Tuning a minibinder against a Bacteroidota Hsp90 activator homologue

The target is the Activator of Hsp90 ATPase homologue 1/2-like C-terminal domain-containing protein from Bacteroidota.

Target sequence: MATNISKITINATVQKVWDVLTKPEFVKLWQFGSELQTTWKVNSDIKFITEWEGQTFKQWGKVLEMRQNELIKYSLFAPRPDLEDKPENYFVMNYVLTNNNGKTKLEIIQEDNRPNAIQEEEQGEENPILKSLKEIAETN

Starting minibinder: QLKDTKKYVTLLGFLYEPDGGSPTKVLIDIPKSDPKFEEKLEIAREILREAREGMSREELVEKAKKHGLKYYFWFN

Modelled complex:
């Protein structure tokens, strides 16, 4: 079991950051091509579809909790031949937004319950995906 | 192959774990100010090619560290 945390401060409002996190057109930009499919209703499906070098990769789960401008929580299964599609083999994504004097503190928390989960060190905007998320939120 | 700015190049690849799981996004970030920029760019391309062919996560990390490359993994 691992809890992998990323933290960034974004010079944009929580509403702007929320839009960047939830709208598929933005997600495709900061996730370098992932297609998000969801209604964001609690208990509805969420899917990420990535096409790369002629191959298609899909991950899927359920929307667990939504609190406008504060929290996005969903489960996600990344298929593996040795893992059954069962709840204990899903990881849980948490996007936590906090207003900090008109800027947004964003925490991204992955709860990885899968066998042999790898604990990573905390990341920030040095990660190019998070740098892209920050840039998009600050310029749109 | 992915993002080329005035200050850095970011390359995107996918790590195909030997157990056949869903691939993980791998990003390698190389500052253009690095005195070994061209050498590191070529090594980064090689690492990402090997990652697509089934290099283990541990092997990728070891090779990246040996060559002073900044690497990142991403999950959706």
């Amino acid at each position: 079991m691992a809890t992998n945390i990323s933290k960034i401060t974004i010079n944009a409002t929580v509403q702007k950051v929320w839009d960047v996190l939830t709208k598929p057109e933005f997600v495709k930009l900061w996730q370098f091509g992932s297609e998000l499919q969801t209604t964001w209703k609690v208990n509805s499906d969420i899917k990420f579809i990535t096409e790369w070098e002629g191959q298609t990769f899909k991950q899927w789960g359920k929307v667990l909790e939504m609190r406008q401008n504060e929290l996005i929580k969903y489960s996600l299964f990344a298929p593996r031949p040795d893992l059954e599609d069962k709840p204990e083999n899903y990881f849980v994504m948490n996007y936590v937004l906090t207003n900090n004097n008109g800027k947004t503190k964003l925490e991204i928390i992955q709860e990885d319950n899968r066998p042999n989960a790898i604990q990573e060190e905390e990341q920030g905007e040095e990660n190019p995906i998070l740098k892209s998320l920050k840039e998009i939120a600050e310029t749109n | 192959q992915l993002k080329d700015t005035k200050k850095y190049v970011t390359l995107l690849g996918f790590l195909y774990e030997p157990d056949g799981g869903s691939p993980t996004k791998v990003l390698i970030d190389i500052p253009k100010s690095d005195p070994k920029f061209e050498e590191k760019l070529e090594i980064a391309r090689e690492i990402l090619r090997e990652a697509r062919e089934g290099m283990s996560r541990e092997e990728l990390v070891e090779k990246a560290k040996k060559h002073g490359l900044k690497y990142y993994f991403w999950f959706n």

Every structure and outcome here is a computed prediction, untested by experiment.

Q: Is the interaction likely to be reinforced by W74→L? This tryptophan, on the binder's fourth strand, nestles against target W30, I108, I129 and L130.

A: No, it is predicted to be undermined. Leucine reaches only target Q31 and I129, and is probably too small to fill this hydrophobic pocket. The starting design remains the current lead.

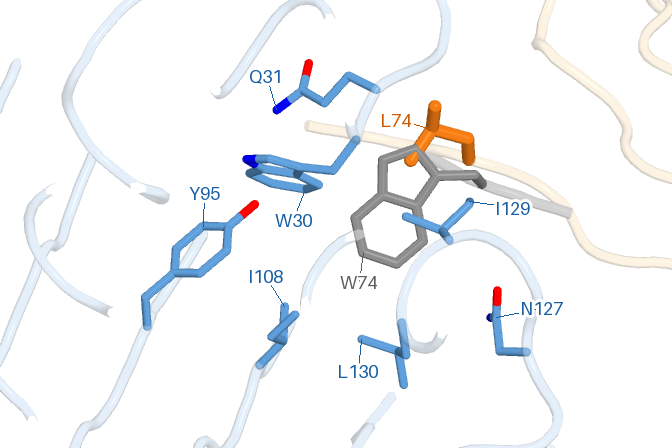
W74→L, with the old side chain gray, the new one orange, and target residues including W30, I108, I129 and L130 blue. Dashes in these pictures mark polar contacts in a single prediction; the text follows the consensus of the predictions, so the two can differ.

Q: Would Y8→D with R52→M disrupt binding? Binder Y8, on the second strand, touches target K131. Binder R52, in the first helix, lies against target W52 and forms a salt bridge with E53.

A: No, predicted binding looks undisturbed, and the current lead stays. Aspartate only grazes target K131, while methionine meets W52 and F57. New hydrophobic contact may offset the lost salt bridges.

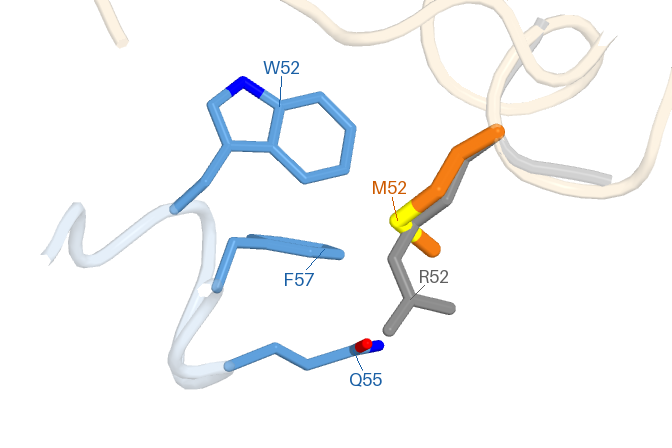
R52→M near target W52, Q55 and F57, with the old binder laid onto the new pose.

Q: Does R52→V alone, replacing the same partner of target W52 and E53, strengthen, weaken or preserve binding?

A: It strengthens binding, by this prediction, and the mutant becomes the current lead. Valine touches target W52 and F57, suggesting that these rings welcome a nonpolar neighbor. Methionine reaches them too, so the difference may lie in valine's compactness or in keeping binder Y8.

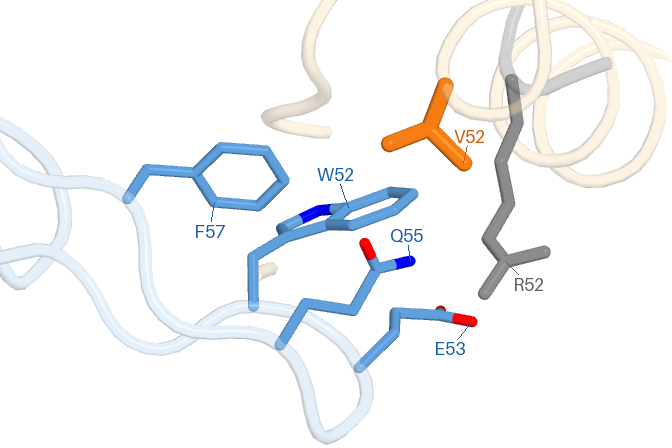
R52→V near target W52, E53 and F57.

Q: Does binding rise after Y16→A and Y72→R? Binder loop residue Y16 touches target F57. Binder Y72, on the fourth strand, lies along target E126, N127 and P128, hydrogen bonding to the E126 backbone.

A: No, predicted binding falls. Alanine makes no lasting contact, and arginine keeps target N127 and P128 but loses E126. Either missing ring could be responsible, and neither substitution is kept.

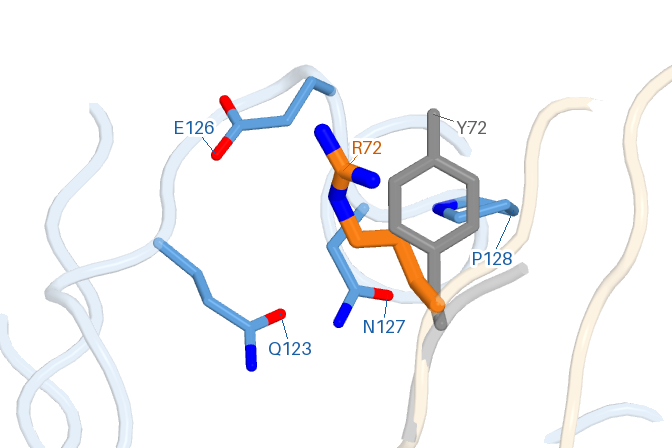
Y72→R near target E126, N127 and P128.

Q: Would K3→I be a step backward for this binder? The first-strand lysine touches target F32, hydrogen bonds to S132 and pairs with E135.

A: Yes, modelled binding worsens. Isoleucine retains only the contact with target F32, so the loss of polar partners may contribute in this design.

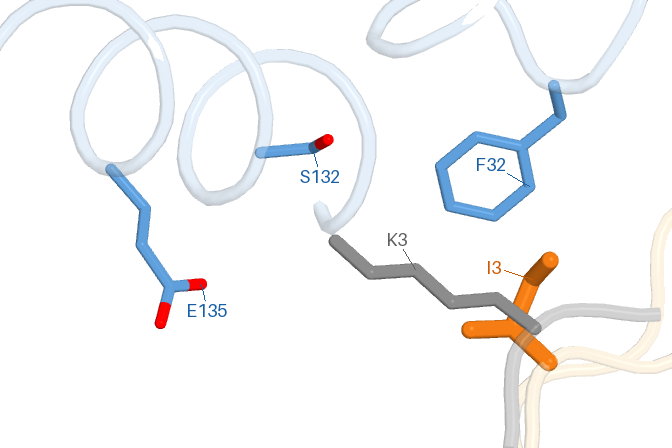
K3→I near target F32, S132 and E135.

Q: Are F14→T and R57→K likely to reinforce the interaction? Binder F14, on the second strand, meets target T50, W52 and F57. Binder R57, in the second helix, touches target I118 and pairs with E120.

A: No, they are expected to undermine it. Threonine just brushes target F57, and lysine keeps the salt bridge but loses I118. Both give up packing, so either could carry the cost.

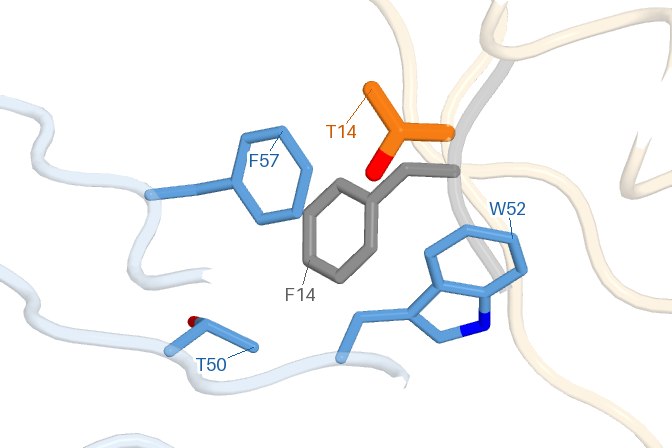
F14→T near target T50, W52 and F57.

Q: Would L27→P disrupt binding? This leucine, on the binder's third strand, rests against target F32, P128 and I129.

A: Yes, binding is predicted to suffer. Proline keeps target P128 and I129 but misses F32, a plausible cause. It also lacks the backbone NH used in strand pairing.

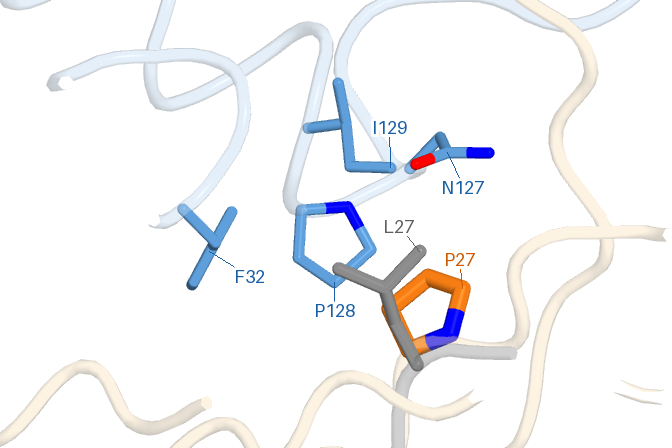
L27→P near target F32, P128 and I129.

Q: What is your best estimate for S22→N: stronger, weaker or preserved binding? This binder loop serine hydrogen bonds to target R114.

A: Preserved, by this prediction. Asparagine instead touches target A78 and bonds to the N89 backbone, apparently an even trade. The current lead keeps serine.

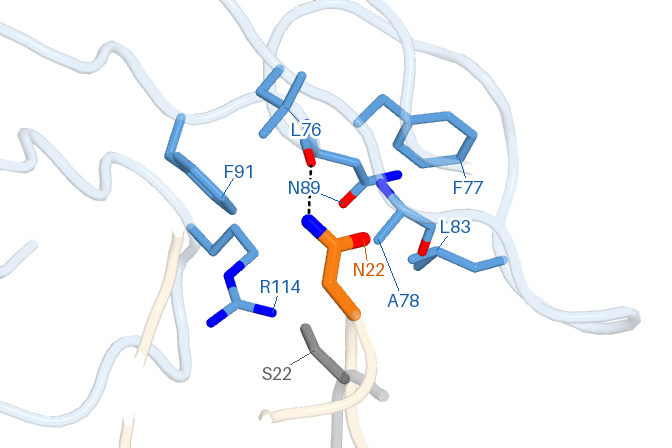
S22→N near target A78, N89 and R114.

Q: Does binding rise after L27→I, a subtler change to the leucine facing target F32, P128 and I129?

A: No, computed binding falls. Like proline, isoleucine holds target P128 and I129 but loses F32. It is as hydrophobic as leucine but branches nearer the backbone, so shape seems to matter here.

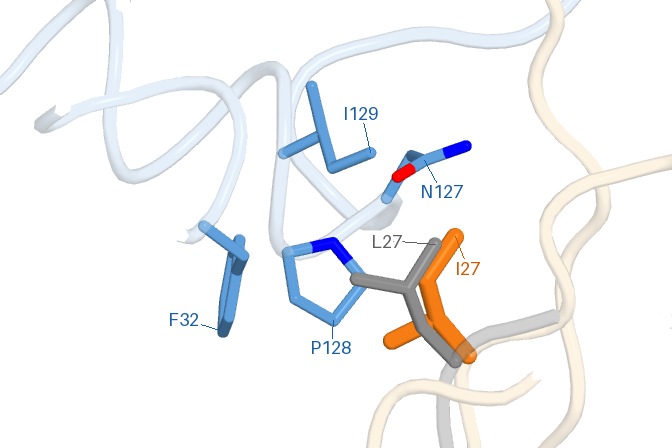
L27→I near target F32, P128 and I129.

Q: Would F75→H be a step backward? This loop residue near the binder's end leans on target Q110.

A: No, the prediction is more like standing still. Histidine also meets target Q110, so one flat ring seems able to replace another. The current lead is unchanged.

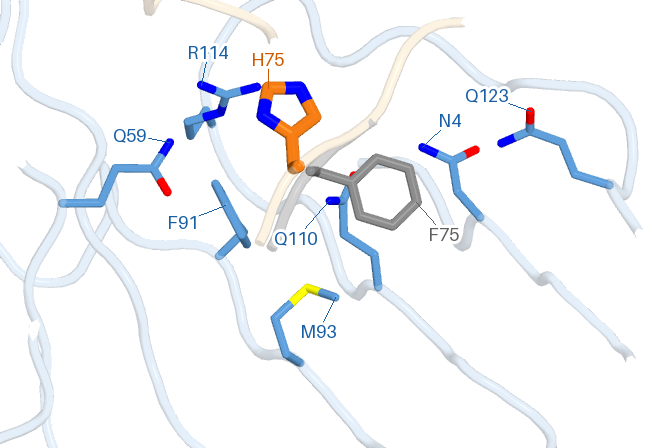
F75→H near target F91, M93 and Q110.

Q: Is the interaction likely to be reinforced by Q1→M with F75→Y? The binder's first residue hydrogen bonds to the backbone of target E51, while binder F75 touches target Q110.

A: Yes, it is predicted to be reinforced, making this mutant the current lead. Methionine settles against target F32. Tyrosine contacts target F91 and Q110, and its backbone bonds to Q59. Added packing at either end could explain the gain.

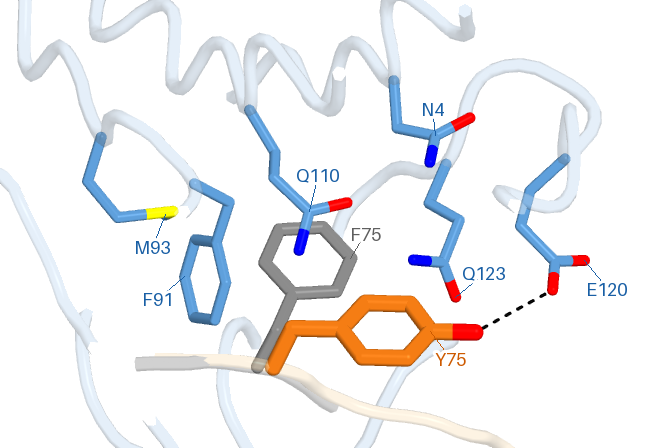
F75→Y near target F91, M93 and Q110.

Q: Would Y75→T, replacing that new neighbor of target Q59, F91 and Q110, disrupt binding?

A: Yes, modelled binding is disrupted, so tyrosine stays. Threonine touches only target F91. It probably cannot span the distance to Q110, which all three rings reach.

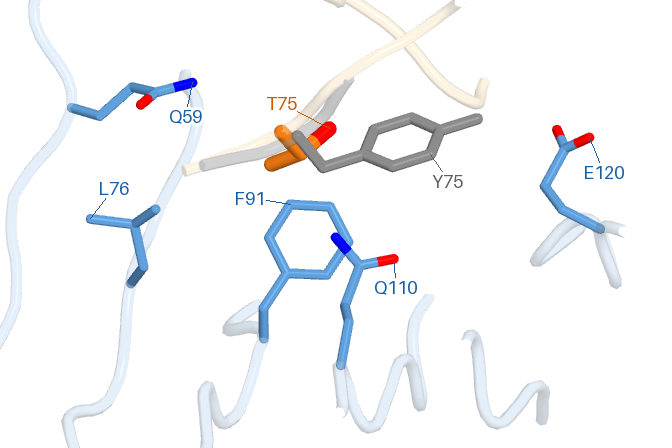
Y75→T near target Q59, F91 and Q110.

Q: Do K3→L and Y75→F strengthen, weaken or preserve binding? Binder K3 now contacts target F32 and S132, without the E135 salt bridge, and binder Y75 contacts target Q59, F91 and Q110.

A: They preserve it, by this prediction, and are not carried forward. Leucine keeps target F32, while phenylalanine touches N4 and Q110 and makes a backbone hydrogen bond to Q110. The tyrosine hydroxyl looks dispensable, and lysine may matter less once unpaired.

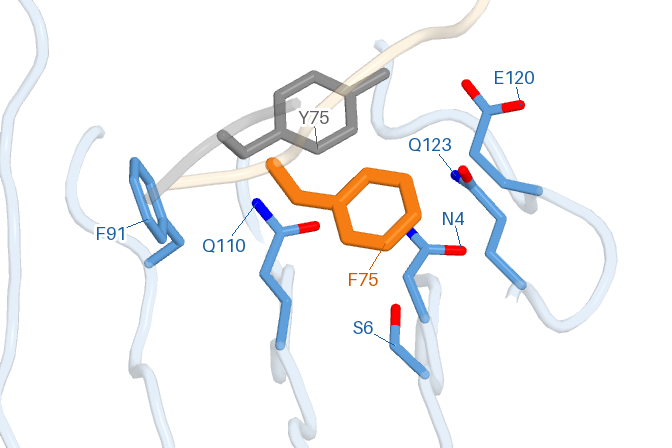
Y75→F near target N4, F91 and Q110.

Q: Does binding rise after K3→N and K25→H? Binder K3 contacts target F32 and S132, and binder K25, on the third strand, hydrogen bonds to target S34.

A: No, predicted binding stays flat, and both lysines remain. Asparagine touches target F32, and histidine skims Q59. The lost bonds may be minor, or offset by a new one from the binder's F73 backbone to target Q123.

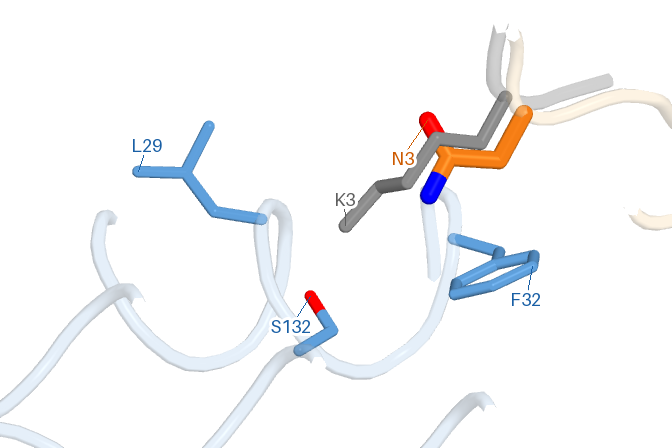
K3→N near target L29, F32 and S132.

Q: Would F14→I be a step backward, given that this binder ring touches target T50, W52 and F57?

A: No, expected binding stands still, as does the current lead. Isoleucine keeps only target F57, while binder P23 gains contact with target F57, P79 and R80. The ring appears replaceable, at least by a sizeable hydrophobic group.

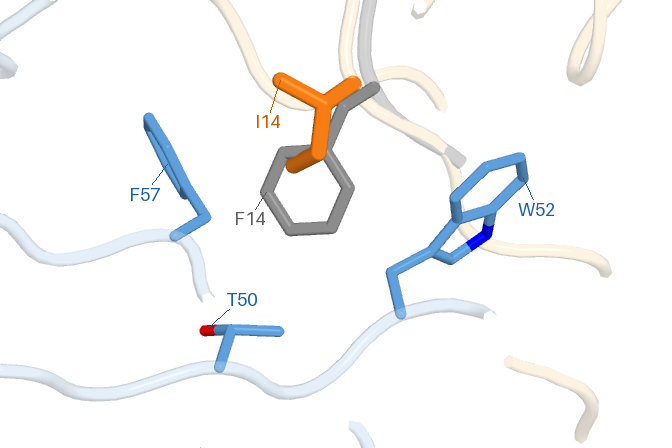
F14→I near target T50, W52 and F57.

Q: Is G21→P likely to reinforce the interaction? This binder loop glycine hydrogen bonds through its backbone to target R80.

A: Yes, the model predicts reinforcement, and the mutant becomes the current lead. Proline rests on target I118, although binder S22 loses its hold on target A78 and R114. Proline may help by stiffening the loop and adding nonpolar surface.

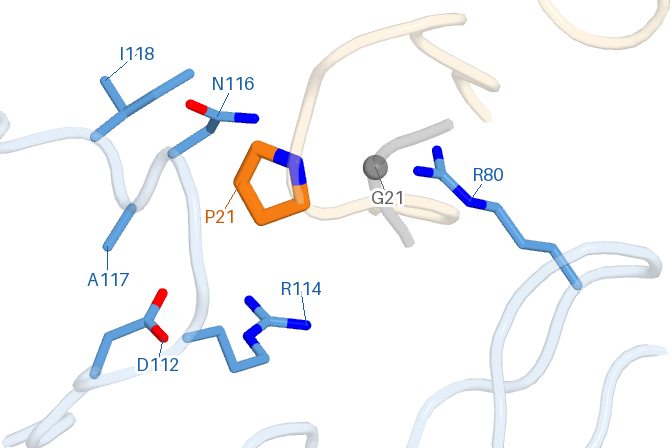
G21→P near target R80, R114 and I118.

Q: Would L27→Y with R57→K disrupt binding? Binder L27 sits against target F32, P128 and I129, and binder R57 engages target I118 and E120.

A: Yes, predicted binding is severely disrupted. Both new residues keep the same partners, so their contacts do not explain the drop. Elsewhere, binder M1 loses target F32 and binder P21 loses target I118. The bulky tyrosine might shift the fit, but lysine cannot be ruled out.

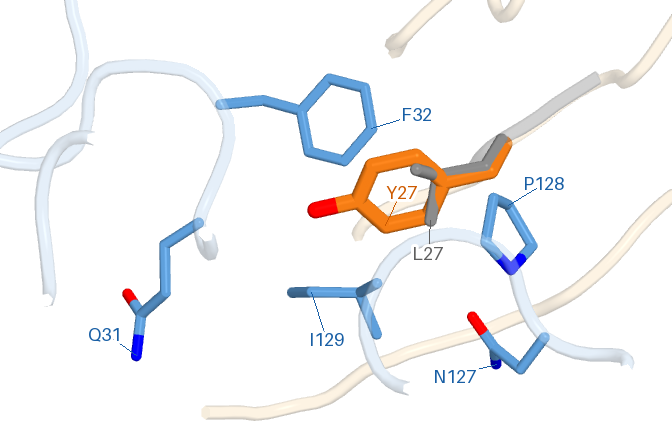
L27→Y near target F32, P128 and I129.

Q: By your best estimate, do Y16→M and D29→E strengthen, weaken or preserve binding? Binder Y16 touches target F57 and R80. Binder D29, on the third strand, touches target P128 and pairs with K131.

A: They strengthen it, by this prediction, and both are kept. Methionine retains target F57 and R80, and glutamate keeps only the salt bridge. Binder L15 and P18 gain backbone hydrogen bonds to target R80 and D82, respectively. The loop may sit better, though neither substitution can be credited alone.

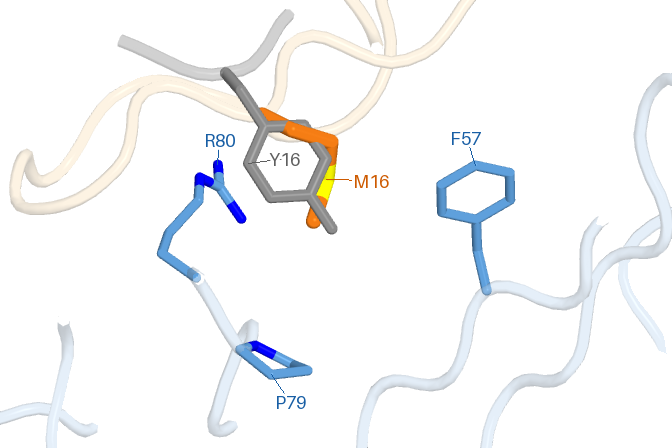
Y16→M near target F57, P79 and R80.

The best design overall carries Q1→M, Y16→M, G21→P, D29→E, R52→V and F75→Y. It is predicted to bind far better than the start, with a confidently modelled interface.

Final sequence: MLKDTKKYVTLLGFLMEPDGPSPTKVLIEIPKSDPKFEEKLEIAREILREAVEGMSREELVEKAKKHGLKYYFWYN

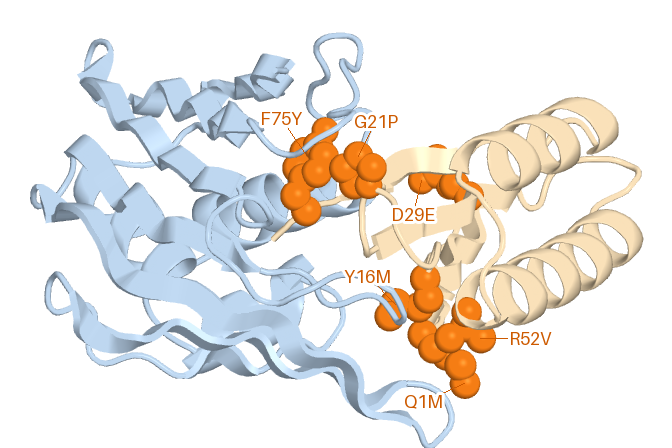
The final complex, with the target pale blue, the binder pale orange and side chains that differ from the start as orange spheres.

So what does this target want? The predictions favor well-fitted hydrophobic anchors: tryptophan at binder position 74 for the pocket of target W30, I108, I129 and L130, and leucine at binder position 27 for target F32, P128 and I129. They also favor valine at binder position 52 against target W52 and F57, and a ring at binder position 75 beside target Q110.

Around those anchors, they favor proline at binder position 21, near target I118. Binder M1, M16 and E29 have support only from paired substitutions, while positions 14 and 22 tolerate some change and position 3 gives mixed results.

The predictions argue against shrinking binder W74 to leucine or Y75 to threonine, and against reshaping L27, even to isoleucine. Y16→A, Y72→R, F14→T and R57→K also deserve caution, though each appears only alongside another substitution.